Interviewer: The target is a DUF3263 domain-containing protein from Actinoalloteichus: MTTAWPPDDPEEQVAAVRFATSWWRYPGSLEQAARERYGVTGARFWQGINSLITERHVMAALPNECNRLLRLRDRRRVARTRRRGGYRDCG

The starting nanobody, numbered sequentially along its chain, is: QVQLVESGGGLVQAGGSLKVSCAASGRTSSDDDYAWFRQAPGKEREFVSGILWDGSTHYADSVKGRFTISRDNTKNTVSLQMDSLKPEDTAVYYCAALIIYTPPDGLLDSEIYWGQGTQVTVSS

Predicted starting complex, target first:
């Protein structure tokens, strides 16, 4: 019933990133919608999204979304080491 | 950090047209998403239209073909042209923006900013 966060299933991993970039469907709060769908709160939700946007199969399915999120992360970056290996920005 | 100010609401007869605009200020960028929502008395707030960072647009089924969203990056505004208005379009229209950022102690986060709304009233 409750899925692991981030999801282990590759298709659910893609769905999670699509969910995070579809905020217009959740007029109240993306955080509330994420709690209802994934059982996680704001920081945990985004920490999971951050780990997924560098996965090869997620980038292949959602290149524009992943590249956008990586670009936003890098533009606002703090000086820290990369914690999750994998995909780089395709653009 | 981001302020949204709607304008252009008013009273219009059914079948008429109206344009509402949203001026964004503060720490905005061309990578932000914008949307219009509306709330009629006694109803839940509902999605109307959105324009994403890549220029793609989305519309609620109830407004497709009648409403057009657009963005002007030089004026930092998002507009909603509303044609063929119906009394059921009467609502307070809210501009919203999704800002994705990196907090000092995190990797990614987001915040949705809302305007105060502009009233659109369509008389029969």
């Amino acid at each position: 019933m409750t899925t692991a966060w981030p999801p282990d299933d590759p298709e659910e991993q893609v769905a999670a990133v699509r969910f995070a970039t579809s905020w217009w469907r959740y007029p109240g709060s993306l955080e509330q919608a994420a709690r209802e769908r994934y059982g996680v709160t704001g920081a945990r939700f985004w920490q999971g999204i951050n780990s997924l946007i560098t996965e090869r199969h997620v980038m292949a399915a959602l290149p524009n979304e992943c590249n956008r999120l990586l670009r936003l992360r890098d533009r606002r970056r703090v000086a820290r080491t990369r914690r999750r290996g994998g995909y780089r920005d395709c653009g | 950090q981001v302020q949204l100010v709607e304008s252009g609401g008013g009273l219009v007869q059914a079948g008429g047209s109206l344009k509402v605009s949203c001026a964004a200020s503060g720490r905005t960028s061309s990578d932000d998403d914008y949307a219009w929502f509306r709330q009629a008395p006694g109803k839940e707030r509902e999605f109307v239209s959105g324009i994403l960072w890549d220029g793609s647009t989305h519309y609620a089924d109830s407004v497709k073909g009648r409403f057009t969203i657009s963005r002007d990056n030089t004026k930092n505004t998002v507009s909603l042209q509303m044609d063929s208005l119906k009394p059921e379009d009467t609502a307070v229209y809210y501009c919203a923006a999704l800002i994705i950022y990196t907090p000092p102690d995190g990797l990614l986060d987001s915040e949705i900013y809302w305007g105060q709304g502009t009233q659109v009233t369509v008389s029969s």

Designer: Every structure here is modelled, and every verdict on binding is a prediction from that model rather than a measurement.

Interviewer: What does L98->F do in the binder's CDR3?

Designer: Predicted binding is stronger, so this mutant becomes the parent. Leucine rests against the target's W23, and phenylalanine keeps that contact while also reaching L30. The larger ring probably covers this hydrophobic patch more fully.

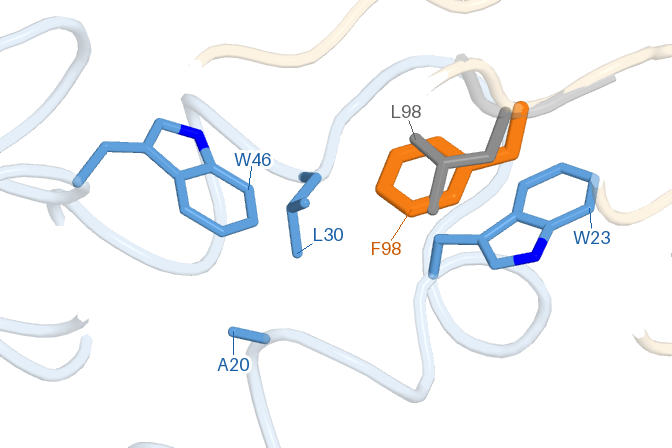
L98->F beside target residues A20, W23, L30 and W46, with the old side chain gray, the new one orange and the target's residues blue. Each close-up shows one of several predicted models, with close polar atoms joined by dashes; some don't hold up in repeat predictions, and the text doesn't count them.

Interviewer: How about I100->W + L107->F, both in CDR3?

Designer: It ranks lower. W100 adds the target's W46 to its contacts with L69 and L72, and F107 adds Q47 to N50. But the binder shifts, losing contacts with the target's W23, N64 and R73. The extra bulk may disturb the fit elsewhere.

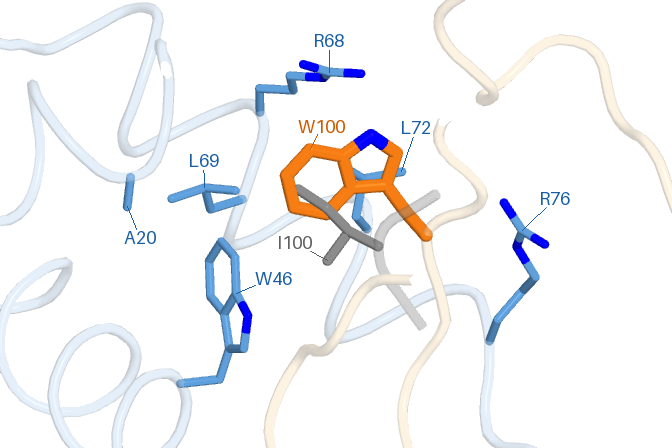
I100->W with target residues W46, L69 and L72.

Interviewer: And D33->W in CDR1?

Designer: Predicted binding is much weaker, and no reliable pose emerges. The aspartate hydrogen-bonds to the target's W23 and forms a salt bridge with R68. Tryptophan cannot supply that charge and may be too large for the space.

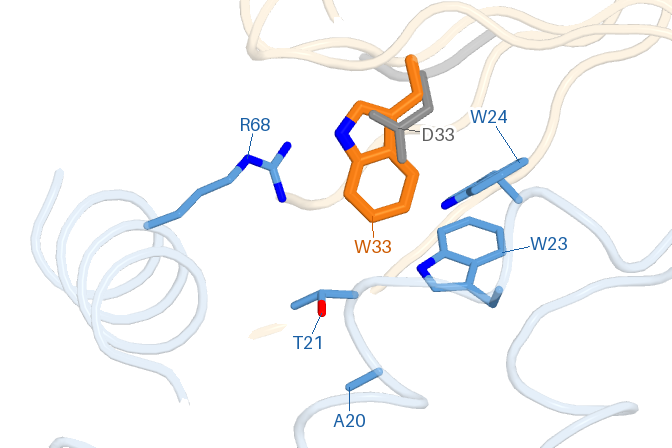
D33->W with target residues W23, W24 and R68.

Interviewer: What happens with H58->Y + F98->E?

Designer: The predicted effect is strongly negative. In CDR2, tyrosine lies against the target's W24 just as histidine does. E98 hydrogen-bonds to the target's W23 but gives up L30, and framework residue F37 loses W23. A charge in this hydrophobic patch is the likelier culprit, though it isn't tested alone.

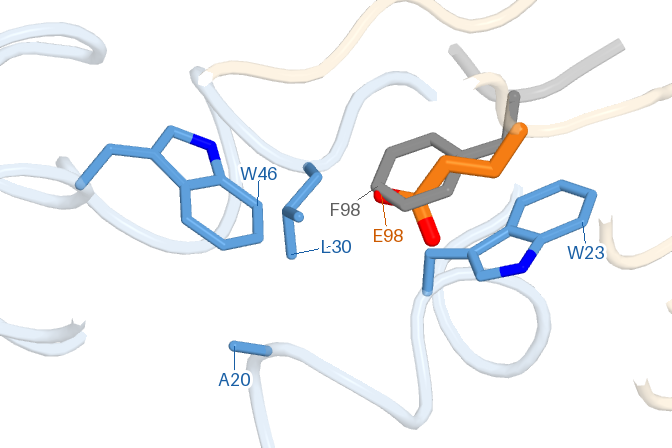
F98->E with target residues W23, L30 and W46.

Interviewer: What about L52->K + F98->V?

Designer: The modelled interaction gets weaker. In CDR2, K52 hydrogen-bonds to the backbone of the target's T21 and contacts W24, which leucine only grazes. V98 trades the target's W23 and L30 for W24, and in the shifted pose binder residues D33 and A35 also leave W23. Uncovering that tryptophan may outweigh the gains.

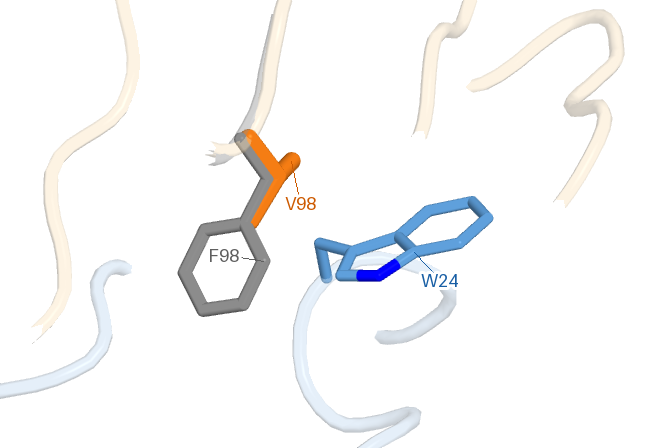
F98->V near the target's W24, with the old binder laid onto the new pose.

Interviewer: How does T102->S fare in CDR3?

Designer: It ranks higher and becomes the parent. Threonine hydrogen-bonds to the backbone of the target's L72, whereas serine settles against R73 and R76. The binder's I100 also picks up the target's W46. Losing a methyl group may let the loop sit more snugly.

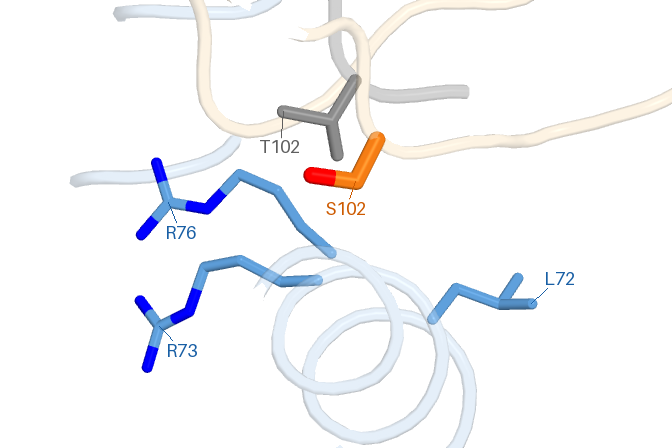
T102->S with target residues L72, R73 and R76.

Interviewer: And A35->Y + I99->V + L107->E?

Designer: The predicted effect is positive, and all three carry forward. In CDR1, Y35 spans the target's W23 and W24, where alanine meets only W23. Position 99 makes no lasting contact either way, and E107 keeps leucine's neighbours, the target's N50 and R73. As the pose shifts, the binder's W53 gains T21, while D33 and A96 leave W23. Wider aromatic packing is a plausible benefit, but the credit cannot be divided.

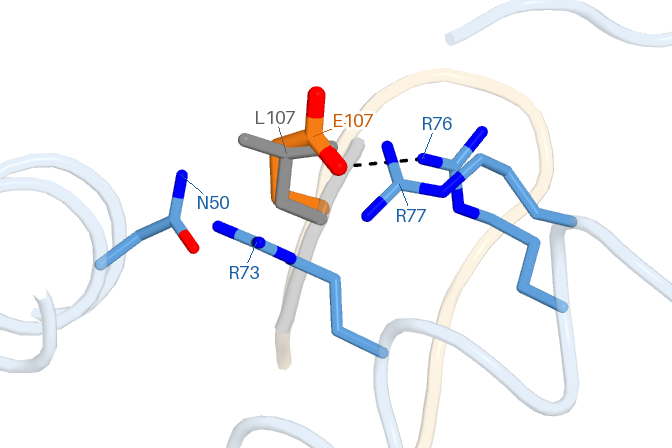
L107->E with target residues N50, R73, R76 and R77.

Interviewer: What comes of S29->T + D105->G + S110->R?

Designer: This mutant ranks far lower, with no dependable pose. In the parent, S29 and D105 have no steady partner, but S110 hydrogen-bonds to the target's W46. A long, positive arginine may not fit there, although the other mutations could also alter their loops.

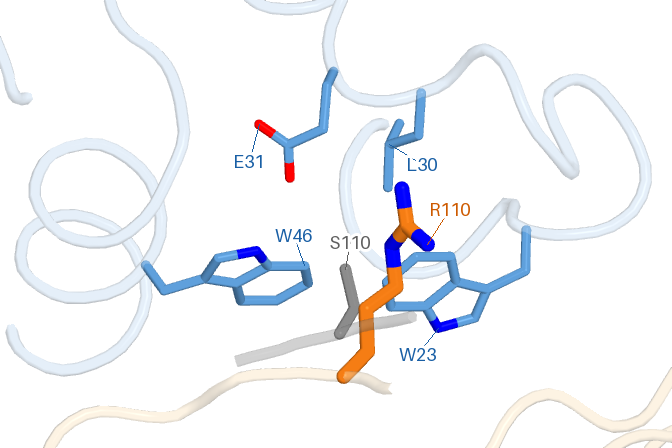
S110->R with target residues W23, L30, E31 and W46.

Interviewer: What about S29->G alone, in CDR1?

Designer: Predicted binding is much weaker. Neither residue holds a steady target contact, so direct interactions don't explain it. The pose shifts, giving up contacts with the target's T21, R76 and L69 while gaining others at R68 and R73. Glycine may loosen the loop.

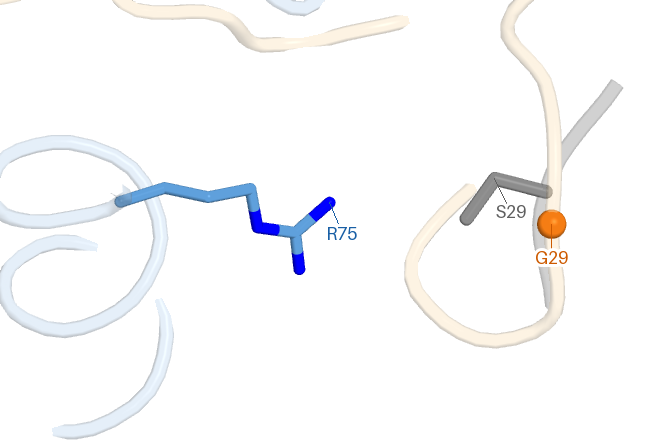
S29->G near the target's R75.

Interviewer: How does H58->F + S102->R + L108->Y do?

Designer: The modelled interaction gets much weaker. F58 stays on the target's W24. R102 hydrogen-bonds to the target's backbone at R73 and R75, but sits close to the like charge of R77. Y108 adds the target's I53 and hydrogen bonds to L69 and R73. The binder moves, and its D31 loses the target's L72. Repulsion or crowding may outweigh the new contacts.

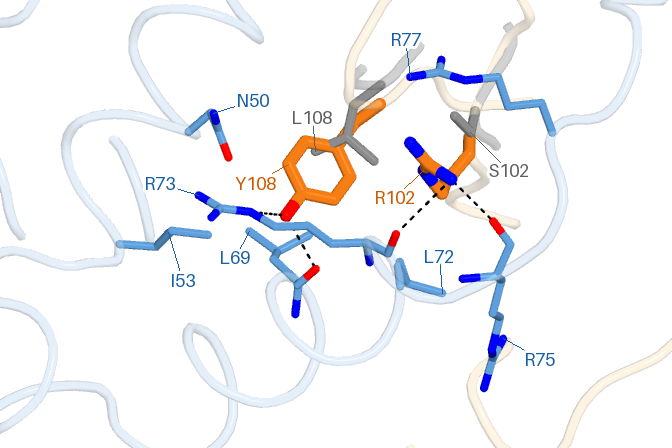
L108->Y and S102->R with target residues N50, I53, L69, R73, R75 and R77.

Interviewer: And D32->G + G106->S + L108->F?

Designer: It ranks far lower. Binder positions 32 and 106 only brush the target before and after. F108 keeps leucine's contacts with the target's W46, N50, L69 and R73 and adds I53. The binder's E107 gains a salt bridge to R80, while W53 loses T21. These contacts don't account for the drop; moving glycines could change the loops' shapes.

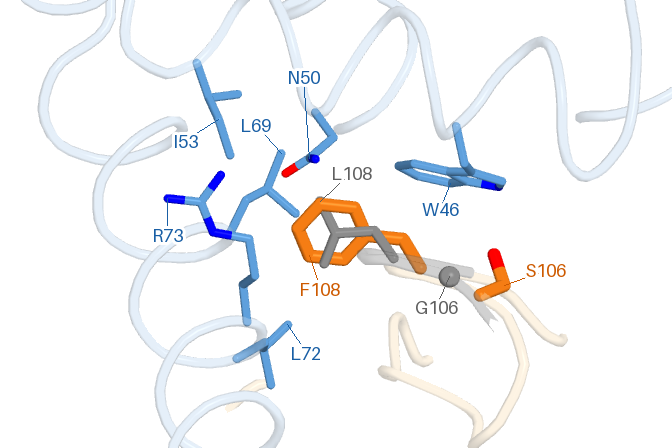
L108->F and G106->S with target residues W46, N50, I53, L69 and R73.

Interviewer: What does Y35->H + P103->S give?

Designer: A strongly negative predicted effect. Histidine keeps the target's W24 but loses W23, and the binder's W53 leaves T21 and E65. Position 103 only skims the target's R76 either way. The smaller ring, the loss of proline's stiffness, or both could be responsible.

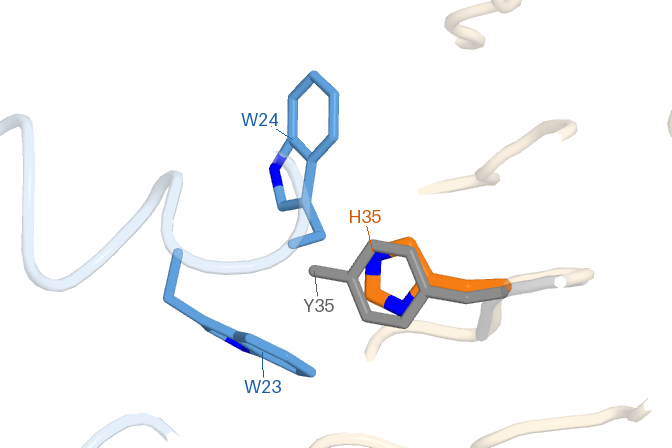
Y35->H with target residues W23 and W24.

Interviewer: What about P104->A + D109->N, both in CDR3?

Designer: Predicted binding is stronger, making this the parent. Both positions remain on the fringe of the interface, and the gains appear nearby. The binder's S102 hydrogen-bonds to the backbone of the target's R73, and D105 forms a salt bridge with R80, although E107 eases off N50 and R73 and W53 loses T21. The loop seems to settle more favorably along the arginine-rich helix.

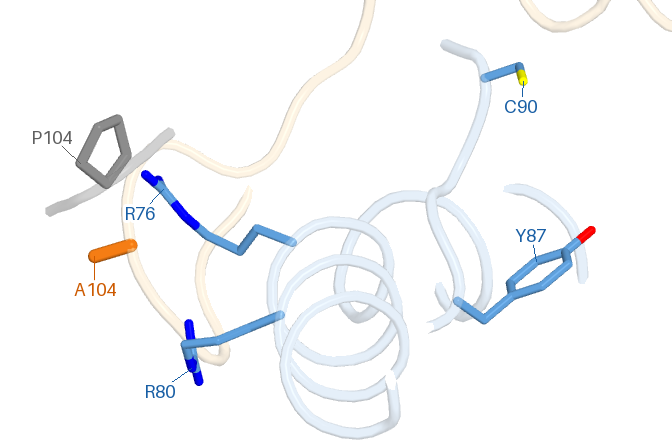
P104->A with target residues R76 and R80.

Interviewer: And E107->G + L108->K?

Designer: Predicted binding is far weaker, and the model cannot place the binder with confidence. E107 is peripheral, but L108 nestles among the target's W46, N50, L69, L72 and R73. Lysine would put a positive charge in a largely hydrophobic site beside an arginine, which probably hurts.

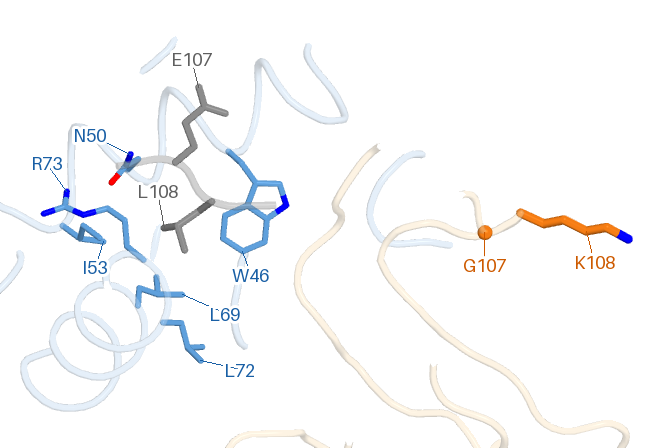
L108->K and E107->G laid onto the parent's pose, with target residues W46, N50, L69, L72 and R73.

Interviewer: How does S102->V + P103->S turn out?

Designer: It ranks far lower. Valine still touches the target's R76 but loses serine's hydrogen bonds to R73 and R76. S103 drops proline's backbone hydrogen bond to R76, and the salt bridge from the binder's D105 to R80 disappears. As with threonine, a branched residue may fit position 102 poorly, though the proline is gone too.

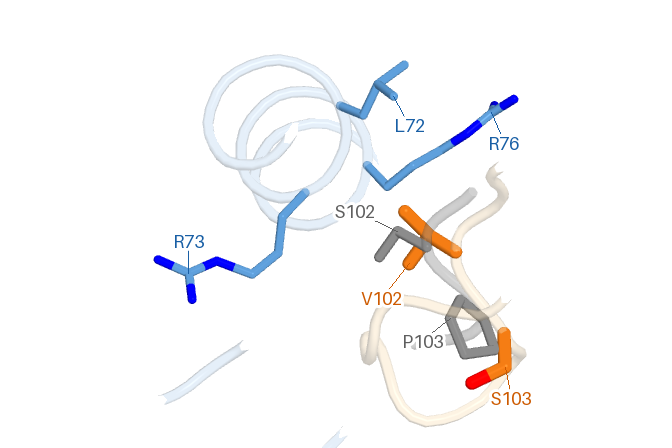
S102->V and P103->S with target residues L72, R73 and R76.

Interviewer: What about P103->I by itself?

Designer: The modelled interaction gets weaker. Isoleucine loses the backbone hydrogen bond to the target's R76 and only grazes R80. The binder's D105 loses its salt bridge, and L108 leaves the target's N50. This suggests proline holds the loop in a shape that serves its neighbours.

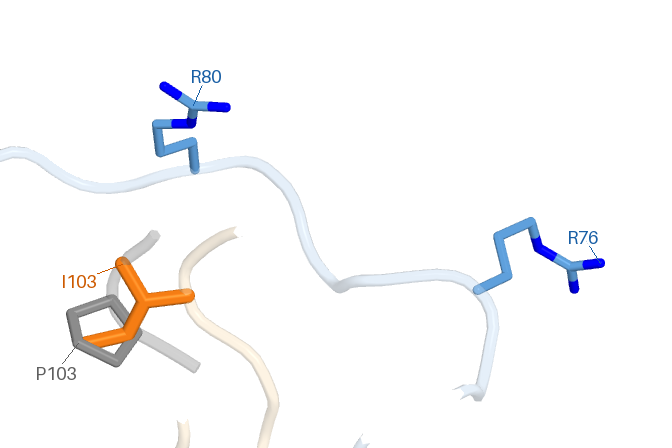
P103->I with target residues R76 and R80.

Interviewer: And D31->I + A104->L?

Designer: The predicted effect is strongly negative. In CDR1, D31 forms salt bridges with the target's R71 and R75, hydrogen-bonds to R68 through its backbone and rests on L72. Isoleucine keeps none of this, and L104 finds no stable partner. Losing the charge pairing is the likeliest cause.

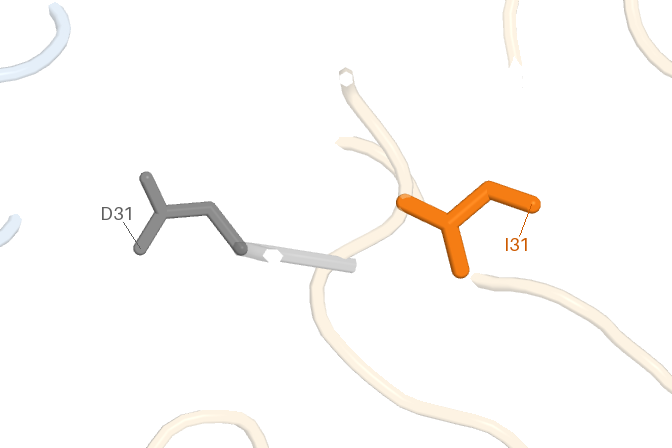
D31->I, with the old binder laid onto the new pose and no target residue near enough to draw.

Interviewer: What does S29->P + D31->E do?

Designer: Predicted binding is weaker. Glutamate preserves the salt bridges and the backbone hydrogen bond, but loses the target's L72. P29 gives up a glancing contact with R75, and the binder's W53 leaves the target's E65. The longer acid may fit less well, or proline may distort CDR1.

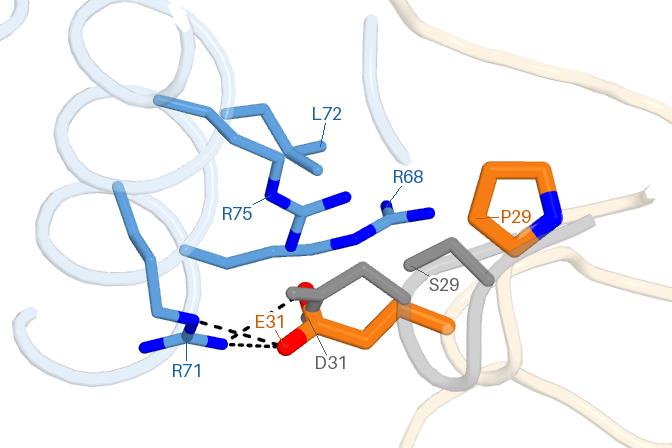
D31->E and S29->P with target residues R68, R71, L72 and R75.

Interviewer: How about D31->S + F98->L + L108->M?

Designer: It ranks far lower, without a trustworthy pose. Serine removes the charge facing the target's R71 and R75, leucine removes the ring that reaches L30, and methionine changes the fit beside W46 and L69. Any or all could contribute.

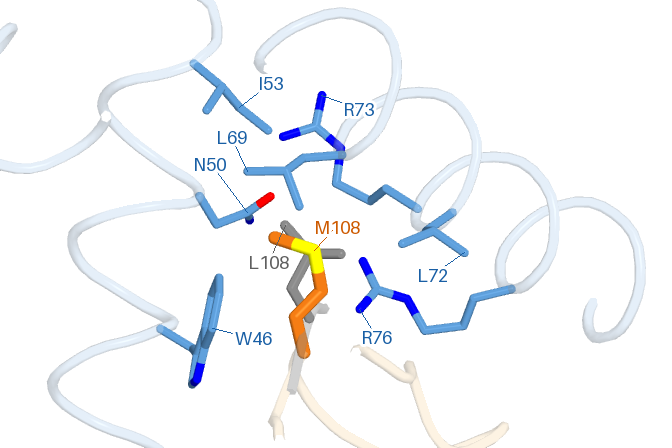
L108->M with target residues W46, N50, L69, L72 and R73.

Interviewer: Which design comes out best overall?

Designer: The one carrying A35->Y + L98->F + I99->V + T102->S + P104->A + L107->E + D109->N. It ranks far higher than the start and has a confidently predicted interface.

Its sequence is: QVQLVESGGGLVQAGGSLKVSCAASGRTSSDDDYYWFRQAPGKEREFVSGILWDGSTHYADSVKGRFTISRDNTKNTVSLQMDSLKPEDTAVYYCAAFVIYSPADGELNSEIYWGQGTQVTVSS

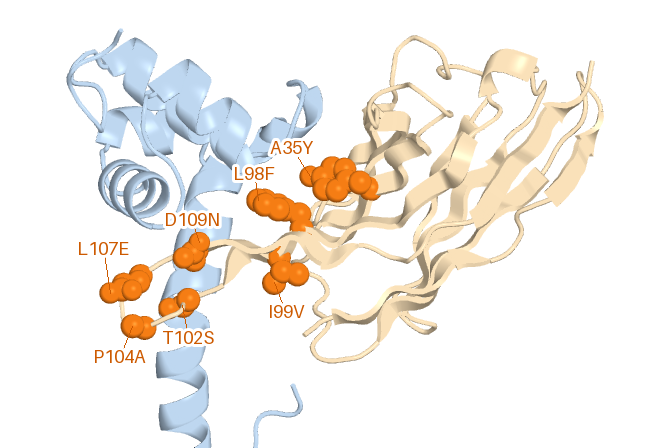
The final complex, with the target pale blue, the binder pale orange and side chains that differ from the start as orange spheres.

Interviewer: What does this target want from a binder?

Designer: The predictions favor aromatic cover for the target's W23, W24 and L30, notably from the binder's Y35 and F98. They favor medium-sized aliphatic residues, I100 and L108, against the target's W46, L69 and L72, with the binder's small S110 hydrogen-bonding to W46.

The target's arginines suit acids: binder D33 pairs with R68, D31 with R71 and R75, and D105 with R80. Along the target's R73 and R76, the models prefer a small serine at binder position 102 followed by proline.

The predictions argue against charges in the hydrophobic patches, bulky residues at binder positions 33, 100, 102, 108 and 110, and glycine at 29, though much of that evidence comes from combined mutations. Added contacts alone are a poor guide, since several mutants gain them and still rank lower.